The starting design is an antibody Fv, modelled across the strands and a neighbouring helix of a bacterial 7,8-dihydroneopterin aldolase.

Target: MHDKIHIKDLLLRTIIGINEEERRNRQDVLINIVLFADTRAAGASDAIEDAVNYRTITKRIIQLVENSSFFLVERLAAEIAAICLDDPRVTAADVRVEKPGALRFARSVGVEIHREREAL

Starting design: VH: QVQLQQSGAELVRPGTSVKVSCKASGYDSYLLVIEWIKQRPGQGLEWIGVIIRLWDKINYNEKFRVKATLTADKSSSTAYMQLSSLTSDDSAVYFCARFLFDYWGQGTLVTVSA VL: DIVMTQAAPSVPVTPGESVSISCRSSKSVTEGDDLIFLFWFLQRPGQSPQVLIYRGSLRESGVPDRFSGSGSGTAFTLRISRVEAEDVGVYYCMQDAEEPYTFGSGTRLEIK

Backbone model:
């Protein structure tokens, strides 16, 4: 059983997709992440050095996403998951990347992936 | 495409209130993030605050916490800013802008005159 | 509050030449050394501001590559190469590293 750390509704803008309009214009991406880790040490010590550094993880995700121009949301999601797993305390990550309004009759389209440390 | 349409100019008396609207179109209202900015004639820009529909959150510049009230309509893509206890210092153009400031409304001139 | 300072209130330029506009912050607006919380805006006469640069150096869609942003920490520069008549207006920097977001006082670009 793993504790969960949530990064909810991280709203960024990037070039993503294969269509001509998407290659020229940045669009919103909504990112939701669950980091799986054991938080008991941080909970006992109240020391920041014992905690998952979700601020650093988020910073790296922002830099990746805003400097990227991937064609597929699957690729973007995979790169985000790799950043999450670079933290040694993170044993797995769930990453959902959505393109709000990318389909006329849907709120969003996106992908949700699960990655575990051994499967990088 | 994305457009922010603000309500028209207001000529109002000191001590009253005014409500400025900002209607967003071309994107999902559930992601409504609207920033409000004040510009006095010939002067710089001041950030008033932000209303974030997705998070049900409003953050104010402390300078404007008493002066301004930000709201949004749950059923539409419209944000509002109410300015209270108006004085001549409140005479300005007020802009709305969306998340990351890539689209701005046309501005609403508020003139406070006795 | 982080104070944003644009020391030059105006900068004259001859069309076709390059110009730099400076902005300084009273506190670092960079997380670590590489995530920069700085915008550059242009406000043309009678218009709303428009974003040119975000994150200190990234150009917004549709902004010509003759606009470039640089700097980190507390010191930032907007460079405009091959200035055109349409570039006339007031340029503002803004930080979004912490609330309240704050703007520089603006630098007016004037054609000689």
């Amino acid at each position: 059983m793993h504790d969960k750390i949530h990064i909810k509704d991280l709203l960024l803008r990037t070039i993503i997709g294969i269509n001509e309009e998407e290659r020229r214009n940045r669009q919103d991406v909504l990112i939701n992440i669950v980091l799986f880790a054991d938080t008991r040490a941080a909970g006992a010590s109240d020391a920041i050095e014992d905690a998952v550094n979700y601020r650093t993880i988020t910073k790296r995700i922002i830099q990746l996403v805003e400097n990227s121009s991937f064609f597929l949301v699957e690729r973007l999601a995979a790169e985000i998951a790799a950043i999450c797993l670079d933290d040694p305390r993170v044993t797995a990550a769930d990453v959902r990347v959505e393109k709000p309004g990318a389909l006329r009759f849907a709120r969003s389209v996106g992908v949700e992936i699960h990655r575990e440390r051994e499967a990088l | 495409q994305v457009q922010l349409q603000q309500s028209g100019a207001e000529l109002v008396r000191p001590g009253t209130s005014v409500k400025v609207s900002c209607k967003a179109s071309g994107y999902d209202s559930y992601l409504l993030v609207i920033e409000w900015i004040k510009q006095r004639p010939g002067q710089g820009l001041e950030w008033i605050g932000v209303i974030i529909r997705l998070w049900d959150k409003i953050n104010y510049n402390e300078k404007f916490r008493v002066k301004a009230t930000l709201t949004a309509d749950k059923s539409s893509s419209t944000a509002y800013m109410q300015l209270s206890s108006l004085t001549s210092d409140d005479s300005a153009v007020y802009f709305c802008a969306r998340f990351l400031f890539d689209y701005w409304g046309q501005g609403t001139l508020v003139t406070v005159s006795a | 509050d982080i104070v944003m300072t644009q020391a030059a209130p105006s900068v004259p330029v001859t069309p076709g030449e390059s110009v730099s506009i400076s902005c300084r912050s009273s506190k670092s607006v960079t997380e670590g050394d590489d995530l920069i919380f700085l915008f550059w805006f242009l406000q043309r006469p009678g218009q709303s501001p428009q974003v040119l640069i975000y994150r200190g150096s990234l150009r917004e869609s549709g902004v010509p590559d003759r606009f470039s942003g640089s700097g980190s920490g507390t010191a930032f520069t907007l460079r405009i190469s091959r200035v055109e008549a349409e570039d006339v207006g007031v340029y503002y920097c803004m930080q979004d590293a912490e609330e309240p977001y704050t703007f520089g006082s603006g630098t007016r670009l004037e054609i000689k």

Binder residues carry HC for the heavy chain or LC for the light chain, and residues without a prefix belong to the target. Numbering is sequential along each chain and follows no antibody scheme. Every structure and every change in binding here is a computed prediction, with nothing measured at the bench.

The heavy chain covers the strands and nearby loops. In CDR-H3, HC F99 lies on L11 and L12, while HC L100, HC D102 and the like-charged HC R98 gather around R13. HC L54 and HC W55 rest on D9, HC Y30 on R107, and HC L31 on P100. The light chain takes the helix, with LC D34 and LC L35 around K59, I62 and Q63, and LC R55 paired with E66. LC Y54 and LC E60 hold the loop residue R26.

Each mutant is built on and compared with the incumbent, the best design so far.

## Mutant 1: two leucines

Would you keep HC L54F + LC L58W or drop it? Drop it; predicted binding suffers.

In CDR-L2, LC W58 reaches E66 and N67, which the leucine only grazes. In CDR-H2, however, HC F54 all but leaves D9, although HC W55 gains a hydrogen bond there. Large rings may be a poor match for these polar patches, so extra contact need not help.

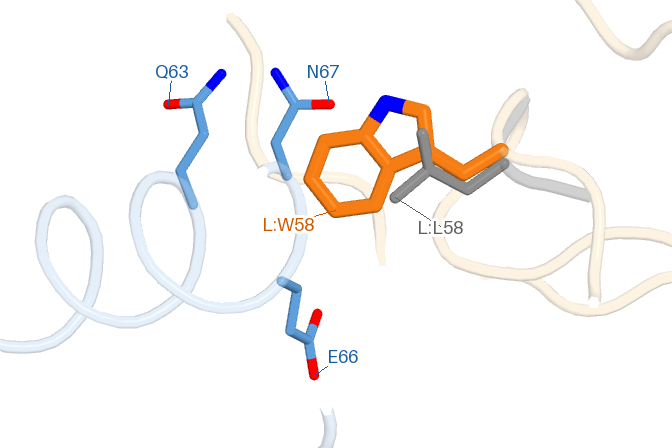
LC L58W beside target Q63, E66 and N67, with the old side chain gray, the new one orange and the target's residues blue. Dashes in these pictures mark polar contacts in a single prediction; the discussion ignores those that don't recur across predictions.

## Mutant 2: light-chain acids

Does LC D34Q + LC E60Y bind the target more tightly than the incumbent does? No, less tightly, by prediction.

LC D34 makes a salt bridge with K59 and hydrogen bonds with Q63, whereas the glutamine merely leans on Q63. LC Y60 gives up the salt bridge to R26 and finds no lasting partner. LC E31 picks up K59, but apparently that cannot repay two lost charge pairs.

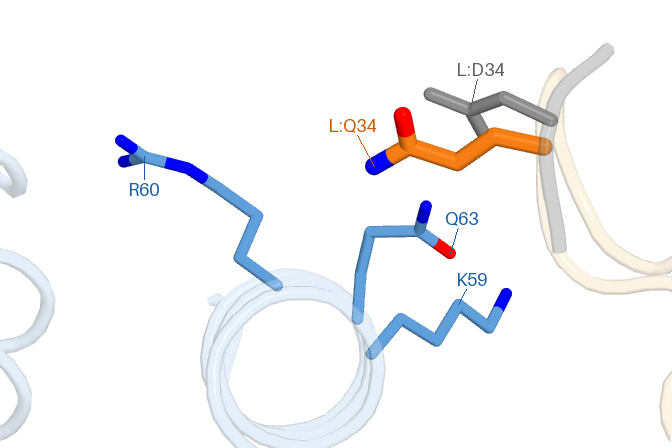
LC D34Q with target K59, R60 and Q63.

## Mutant 3: a hydroxyl and two charges

Does HC Y30F + HC D102K + LC S61R weaken or strengthen the binder's grip? It greatly weakens the predicted grip.

The mutant cannot be placed reliably, so we must reason from the incumbent. HC D102K turns the acidic partner of R13 positive, and LC S61R adds another positive charge near R24 and R26. Repulsion is a likelier culprit than the hydroxyl removed beside R107, though the changes are not tested apart.

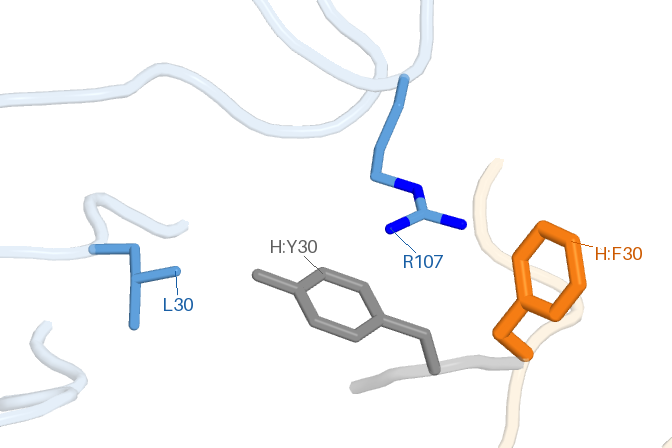
HC Y30F near target L30 and R107, with the mutant laid onto the incumbent's pose.

## Mutant 4: two aromatic rings

What is your verdict on HC F99L + LC Y54H: a help, a hindrance, or neither? A major hindrance to predicted binding.

No trustworthy pose emerges. HC F99 normally covers L11 and L12 while making a backbone hydrogen bond with R13, and leucine offers less surface to that greasy patch. Histidine at the framework position LC 54 may also fail to reproduce the tyrosine's hold on R26.

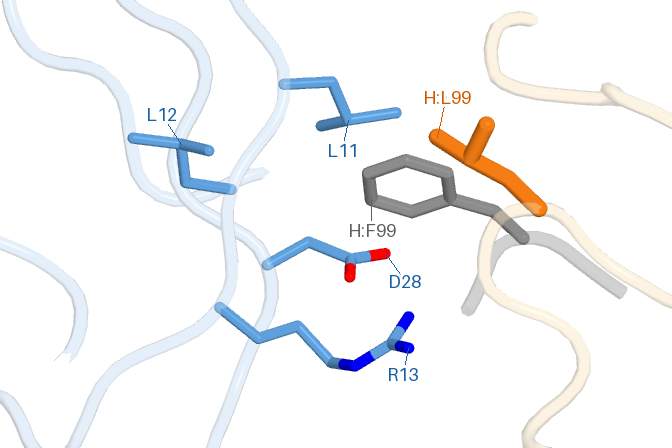
HC F99L with target L11, L12, R13 and D28.

## Mutant 5: three loops

Hypothetically, would HC Y30R + HC L100Q + LC D34F make this binder worse or better? Better, the prediction says, and it becomes the incumbent.

LC F34 trades the aspartate's polar bonds for packing on K59 and Q63, whose carbon stems can support a ring. HC Q100 hydrogen bonds to R26, where the leucine leaned on R13. HC R30 still lies against R107, despite their like charges. Elsewhere, HC L31 and HC L54 reach L11, and HC W55 bonds to the backbone of D9. The credit belongs to the three changes jointly.

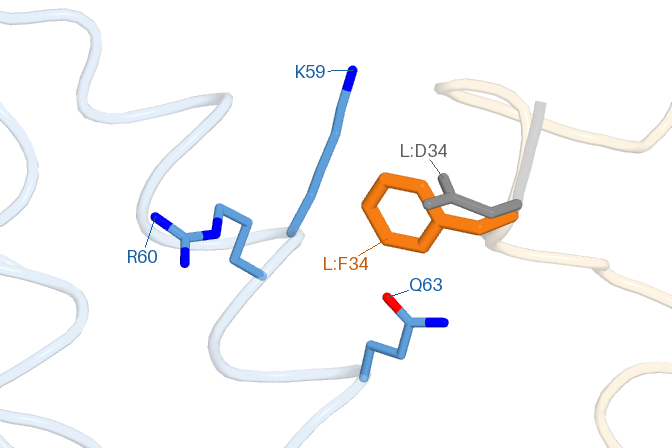
LC D34F with target K59, R60 and Q63.

## Mutant 6: around R26

Do we keep HC D28G + LC Y54F + LC E60P? We drop it; binding is expected to suffer.

LC F54 still packs against R26 but has no hydroxyl to bond with it, and LC P60 cannot form the salt bridge. HC G28 loses only faint contacts, yet nearby HC L31 comes off L11 and P100. Glycine may loosen CDR-H1 just as R26 loses two polar partners.

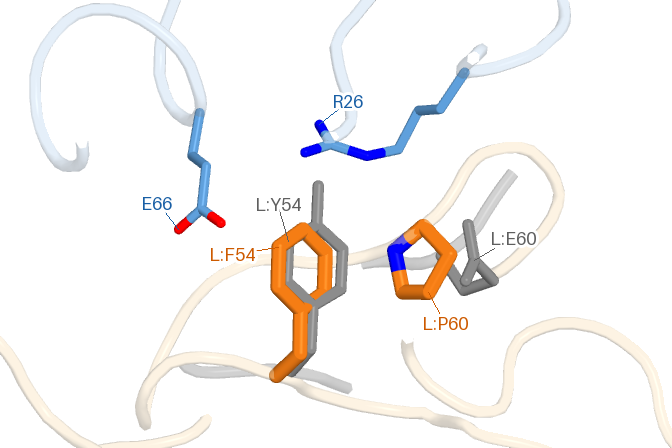
LC Y54F + LC E60P with target R26 and E66.

## Mutant 7: size and polarity

Does HC L54N + LC Y54W + LC L58Q bind more tightly than the incumbent? No, it is predicted to bind far less tightly.

The mutant has no dependable pose. Asparagine is a polar substitute for HC L54, which now touches L11 as well as D9, and tryptophan may crowd R26. LC L58 has little contact to lose, so the other two changes look more suspect.

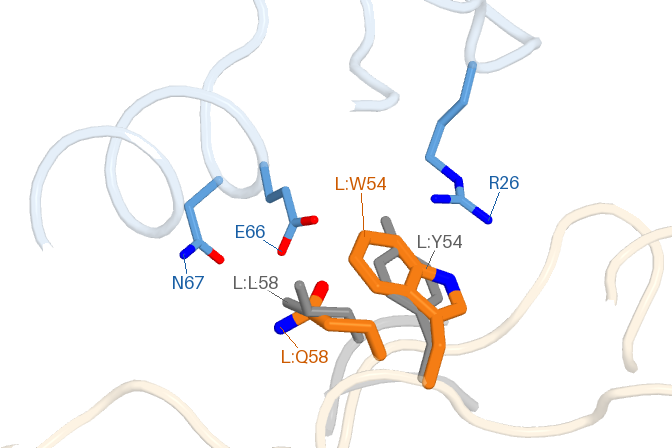
LC Y54W + LC L58Q with target R26, E66 and N67.

## Mutant 8: trading a ring and a charge

Would HC F99R + LC R55F strengthen the grip or weaken it? Weaken it, and severely, in the prediction.

The binding position becomes uncertain, but the earlier contacts suggest two mismatches. HC R99 would bring a positive charge to hydrophobic L11, next to the already positive R13. LC F55 would offer E66 a neutral ring in place of its salt-bridge partner.

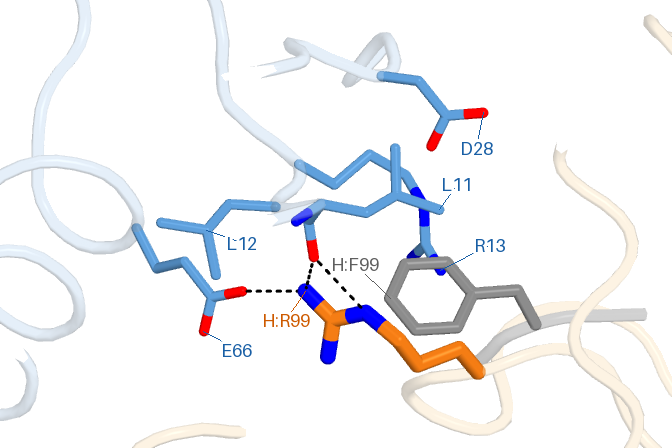
HC F99R with target L11, L12, R13, D28 and E66.

## Mutant 9: the base of CDR-H3 and the helix

Is HC R98G + HC D102E + LC L35F a help or a hindrance? A serious hindrance to computed binding.

Removing HC R98 might relieve repulsion with R13, but the mutant yields no credible pose. Glycine could destabilize the base of CDR-H3, the longer glutamate could misalign the salt bridge to R13, and phenylalanine could overfill the place of LC L35 against K59 and I62. We cannot tell which matters most.

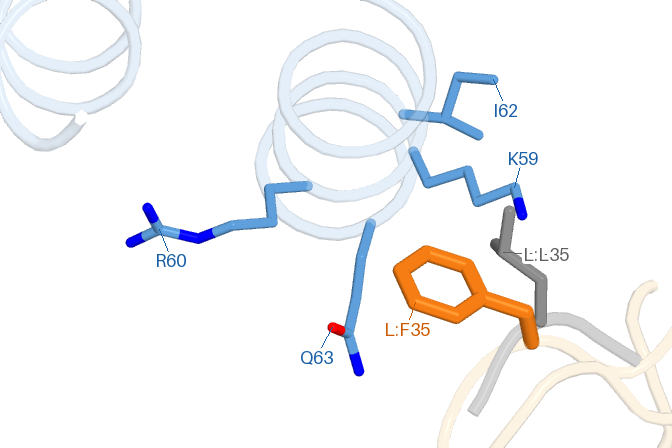
LC L35F near target K59, R60, I62 and Q63, with the mutant laid onto the incumbent's pose.

## Mutant 10: along the light chain

Suppose we make LC F34N + LC Y54F + LC R55S: is the binder better or worse? Much worse, as modelled.

LC N34 scarcely reaches Q63, where the ring covers both it and K59. LC F54 lacks the hydrogen bond to R26, and LC S55 keeps just a hydrogen bond to E66 in place of a salt bridge. The heavy chain also loses some packing on L11 and the backbone bond between HC F99 and R13, suggesting that the two chains steady each other's contacts.

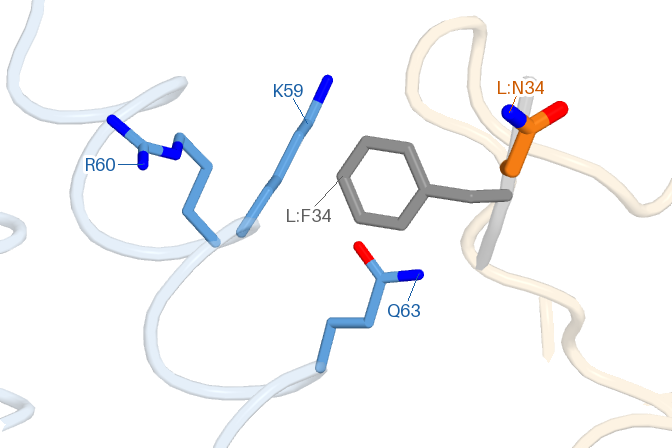
LC F34N with target K59, R60 and Q63.

## Mutant 11: neighbours in CDR-L1

Would you keep or drop LC F34W + LC L35I? Drop it; predicted binding declines.

LC W34 packs on Q63 and gains a backbone hydrogen bond there, but it leaves K59. LC I35 touches K59 and I62 just as the leucine does, while HC L54 slips off L11. The changes in contact are small and only partly explain the loss.

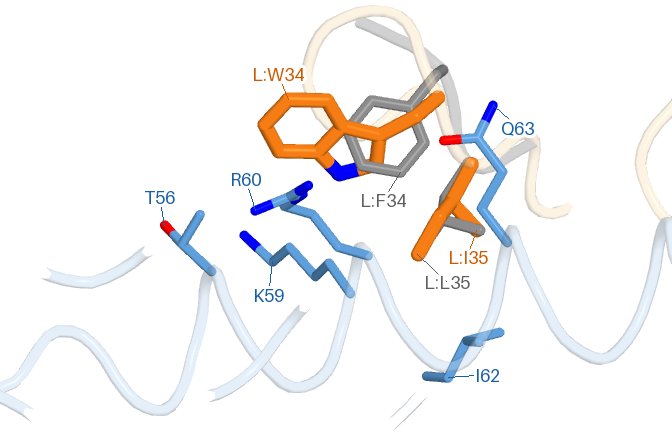
LC F34W + LC L35I with target T56, K59, R60, I62 and Q63.

## Mutant 12: CDR-H1 and the framework

Does HC D28L + LC Y54Q bind more tightly than the incumbent? Yes, more tightly in the prediction, so both changes are carried forward.

Neither new side chain does much directly. HC L28 has no stable contact, and LC Q54 abandons R26 and only brushes R13. The gains appear in CDR-H3, where HC F99 adds packing on L12 and R13 and HC Q100 hydrogen bonds to R13. Meanwhile HC F99 loses its backbone bond, and HC L31 and HC L54 leave L11. Perhaps a flexible side chain at LC 54, where every other residue tried has a ring, lets CDR-H3 settle differently, but its effect is not isolated.

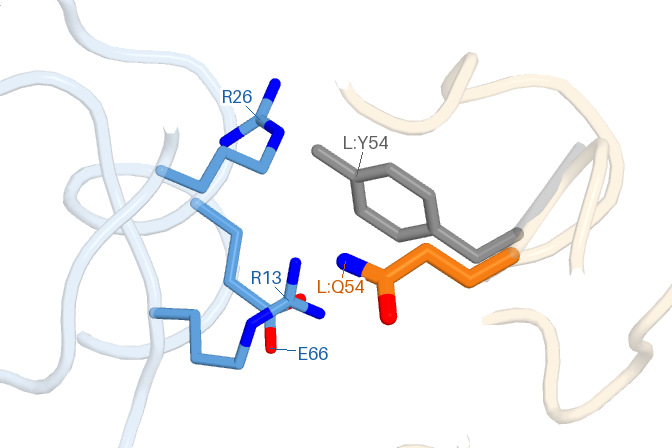
LC Y54Q with target R13, R26 and E66.

## Mutant 13: beside two target acids

What does HC L54Y + LC R55K do to the grip? It is predicted to weaken it sharply.

There is no reliable pose to inspect. Lysine keeps the charge facing E66, but it is shorter than arginine and lacks the flat head that can bond to both carboxylate oxygens. Tyrosine also puts a ring beside D9, as the first mutant does, so either change could be responsible.

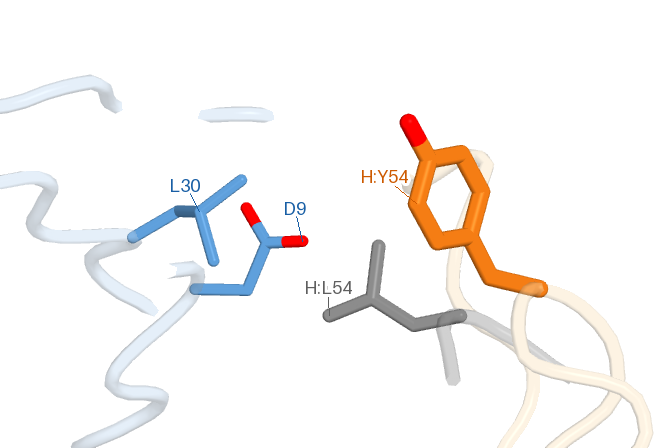
HC L54Y near target D9 and L30, with the mutant laid onto the incumbent's pose.

## Mutant 14: heavy-chain rings

And your verdict on HC Y27W + HC F99L? A large hindrance to predicted binding.

Again the mutant finds no convincing position. HC Y27 rests on G101, where tryptophan may be too bulky, and HC F99 now spans L11, L12 and R13. Leucine at HC 99 has fared badly with two different companions, which points toward a need for the broad, flat ring.

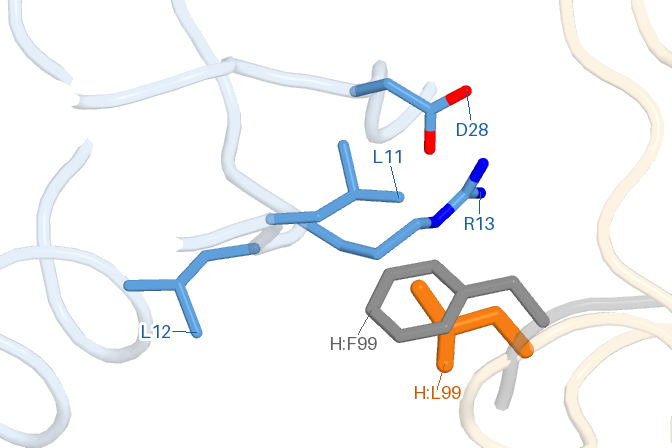
HC F99L with target L11, L12, R13 and D28.

## Mutant 15: facing the helix

Would LC F34W + LC R55H make a better binder or a worse one? A far worse one, by prediction.

The pose is too uncertain to show new contacts. Histidine is short and mostly neutral, so it probably cannot sustain the salt bridge to E66. Tryptophan may also disturb the packing on K59, as it does in mutant 11.

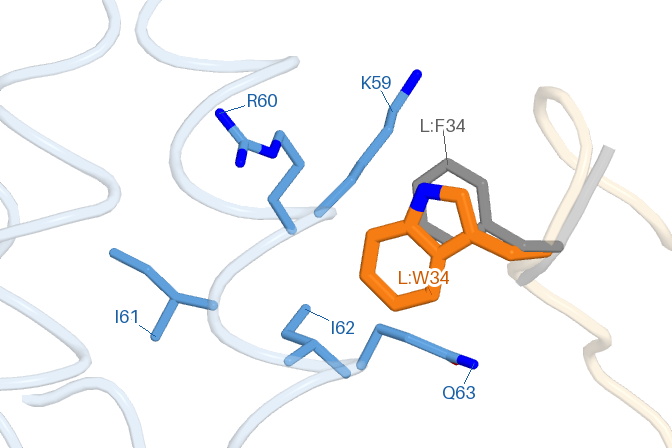
LC F34W near target K59, R60, I61, I62 and Q63, with the mutant laid onto the incumbent's pose.

## Mutant 16: like for like

Do we keep HC L54V + HC R98K + HC F99I? We drop it; predicted binding suffers badly.

HC K98 preserves the arginine's salt bridge to the target's D28, and its closeness to R13. But HC V54 falls away from D9, and HC I99 hardly reaches L11, where the ring covers L11 through R13. HC Q100 also loses its hydrogen bonds to R13 and E66. New contacts from HC Y27 and HC W55 do not compensate, suggesting that hydrophobicity needs the right reach and shape.

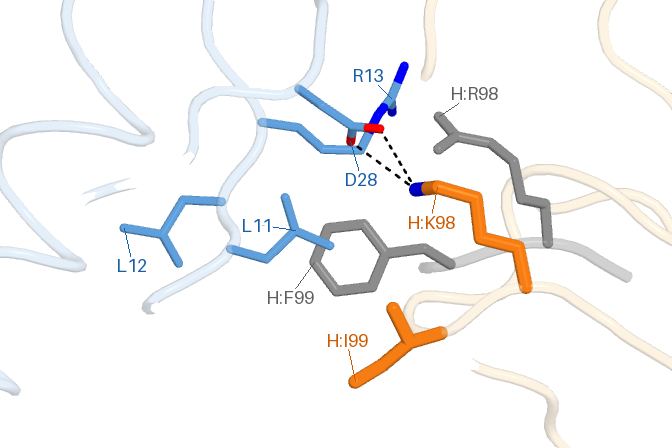
HC R98K + HC F99I with target L11, L12, R13 and D28.

## Mutant 17: within CDR-H1

Does HC R30Y + HC I34A bind more tightly than the incumbent? Yes, it is expected to bind more tightly, and it takes over.

Restoring the original tyrosine exchanges a hydrogen bond to the backbone of A106 for packing on R107, and HC L28 now packs there too. A neutral ring plausibly suits that arginine better than another positive charge. HC 34 has no steady target contact as either residue, so any contribution from alanine is probably indirect.

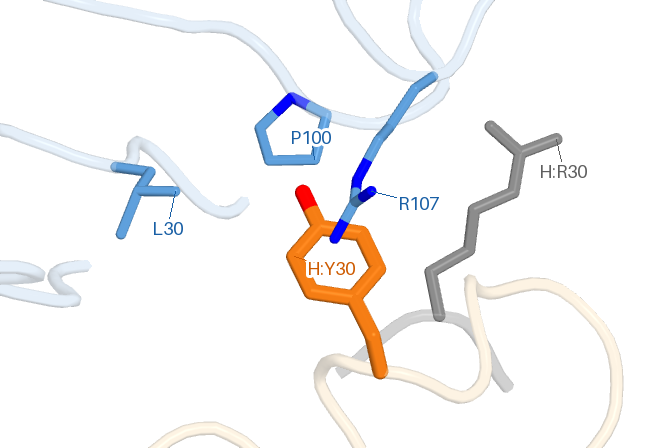
HC R30Y with target L30, P100 and R107, with the old binder laid onto the new pose.

## What the target asks for

Mutant 17 is the best design overall, with a confidently modelled interface and much better predicted binding than the start. It carries HC D28L + HC I34A + HC L100Q + LC D34F + LC Y54Q.

Final design: VH: QVQLQQSGAELVRPGTSVKVSCKASGYLSYLLVAEWIKQRPGQGLEWIGVIIRLWDKINYNEKFRVKATLTADKSSSTAYMQLSSLTSDDSAVYFCARFQFDYWGQGTLVTVSA VL: DIVMTQAAPSVPVTPGESVSISCRSSKSVTEGDFLIFLFWFLQRPGQSPQVLIQRGSLRESGVPDRFSGSGSGTAFTLRISRVEAEDVGVYYCMQDAEEPYTFGSGTRLEIK

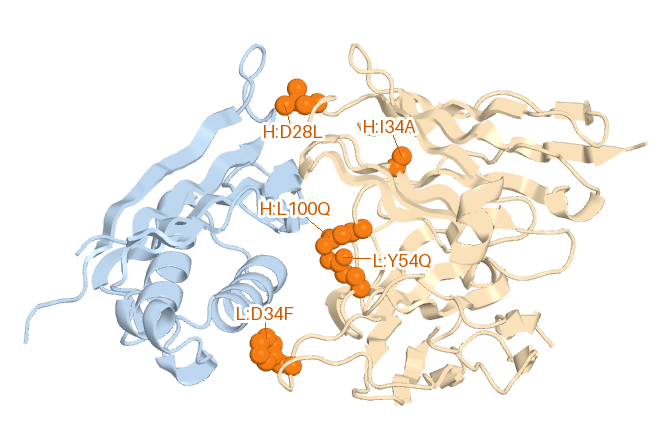
The whole final complex, with the target pale blue, the binder pale orange and the side chains that differ from the start as orange spheres.

The predictions most consistently favor phenylalanine at HC 99, spread over L11, L12 and R13, and arginine at LC 55, paired with E66. Every mutant replacing either fares far worse, although each also carries other changes.

Around R13 they favor polar partners: the acids HC D102 and LC E60, which ends up paired there, and HC Q100, which also bonds to E66. HC R98 sits close by, paired with the target's D28. On the helix they favor hydrophobic packing, with LC F34 across K59, R60 and Q63 and LC L35 against K59 and I62. At the edges, the preferred design has HC L28, HC Y30 and HC L31 over P100 and R107, HC L54 on D9, and a flexible glutamine at LC 54.

The predictions argue against adding positive charge near R13 and R26, enlarging the CDR-L1 side chains that pack on the helix, and trusting look-alike replacements at HC 99 or LC 55, where shape appears to matter as much as chemical class.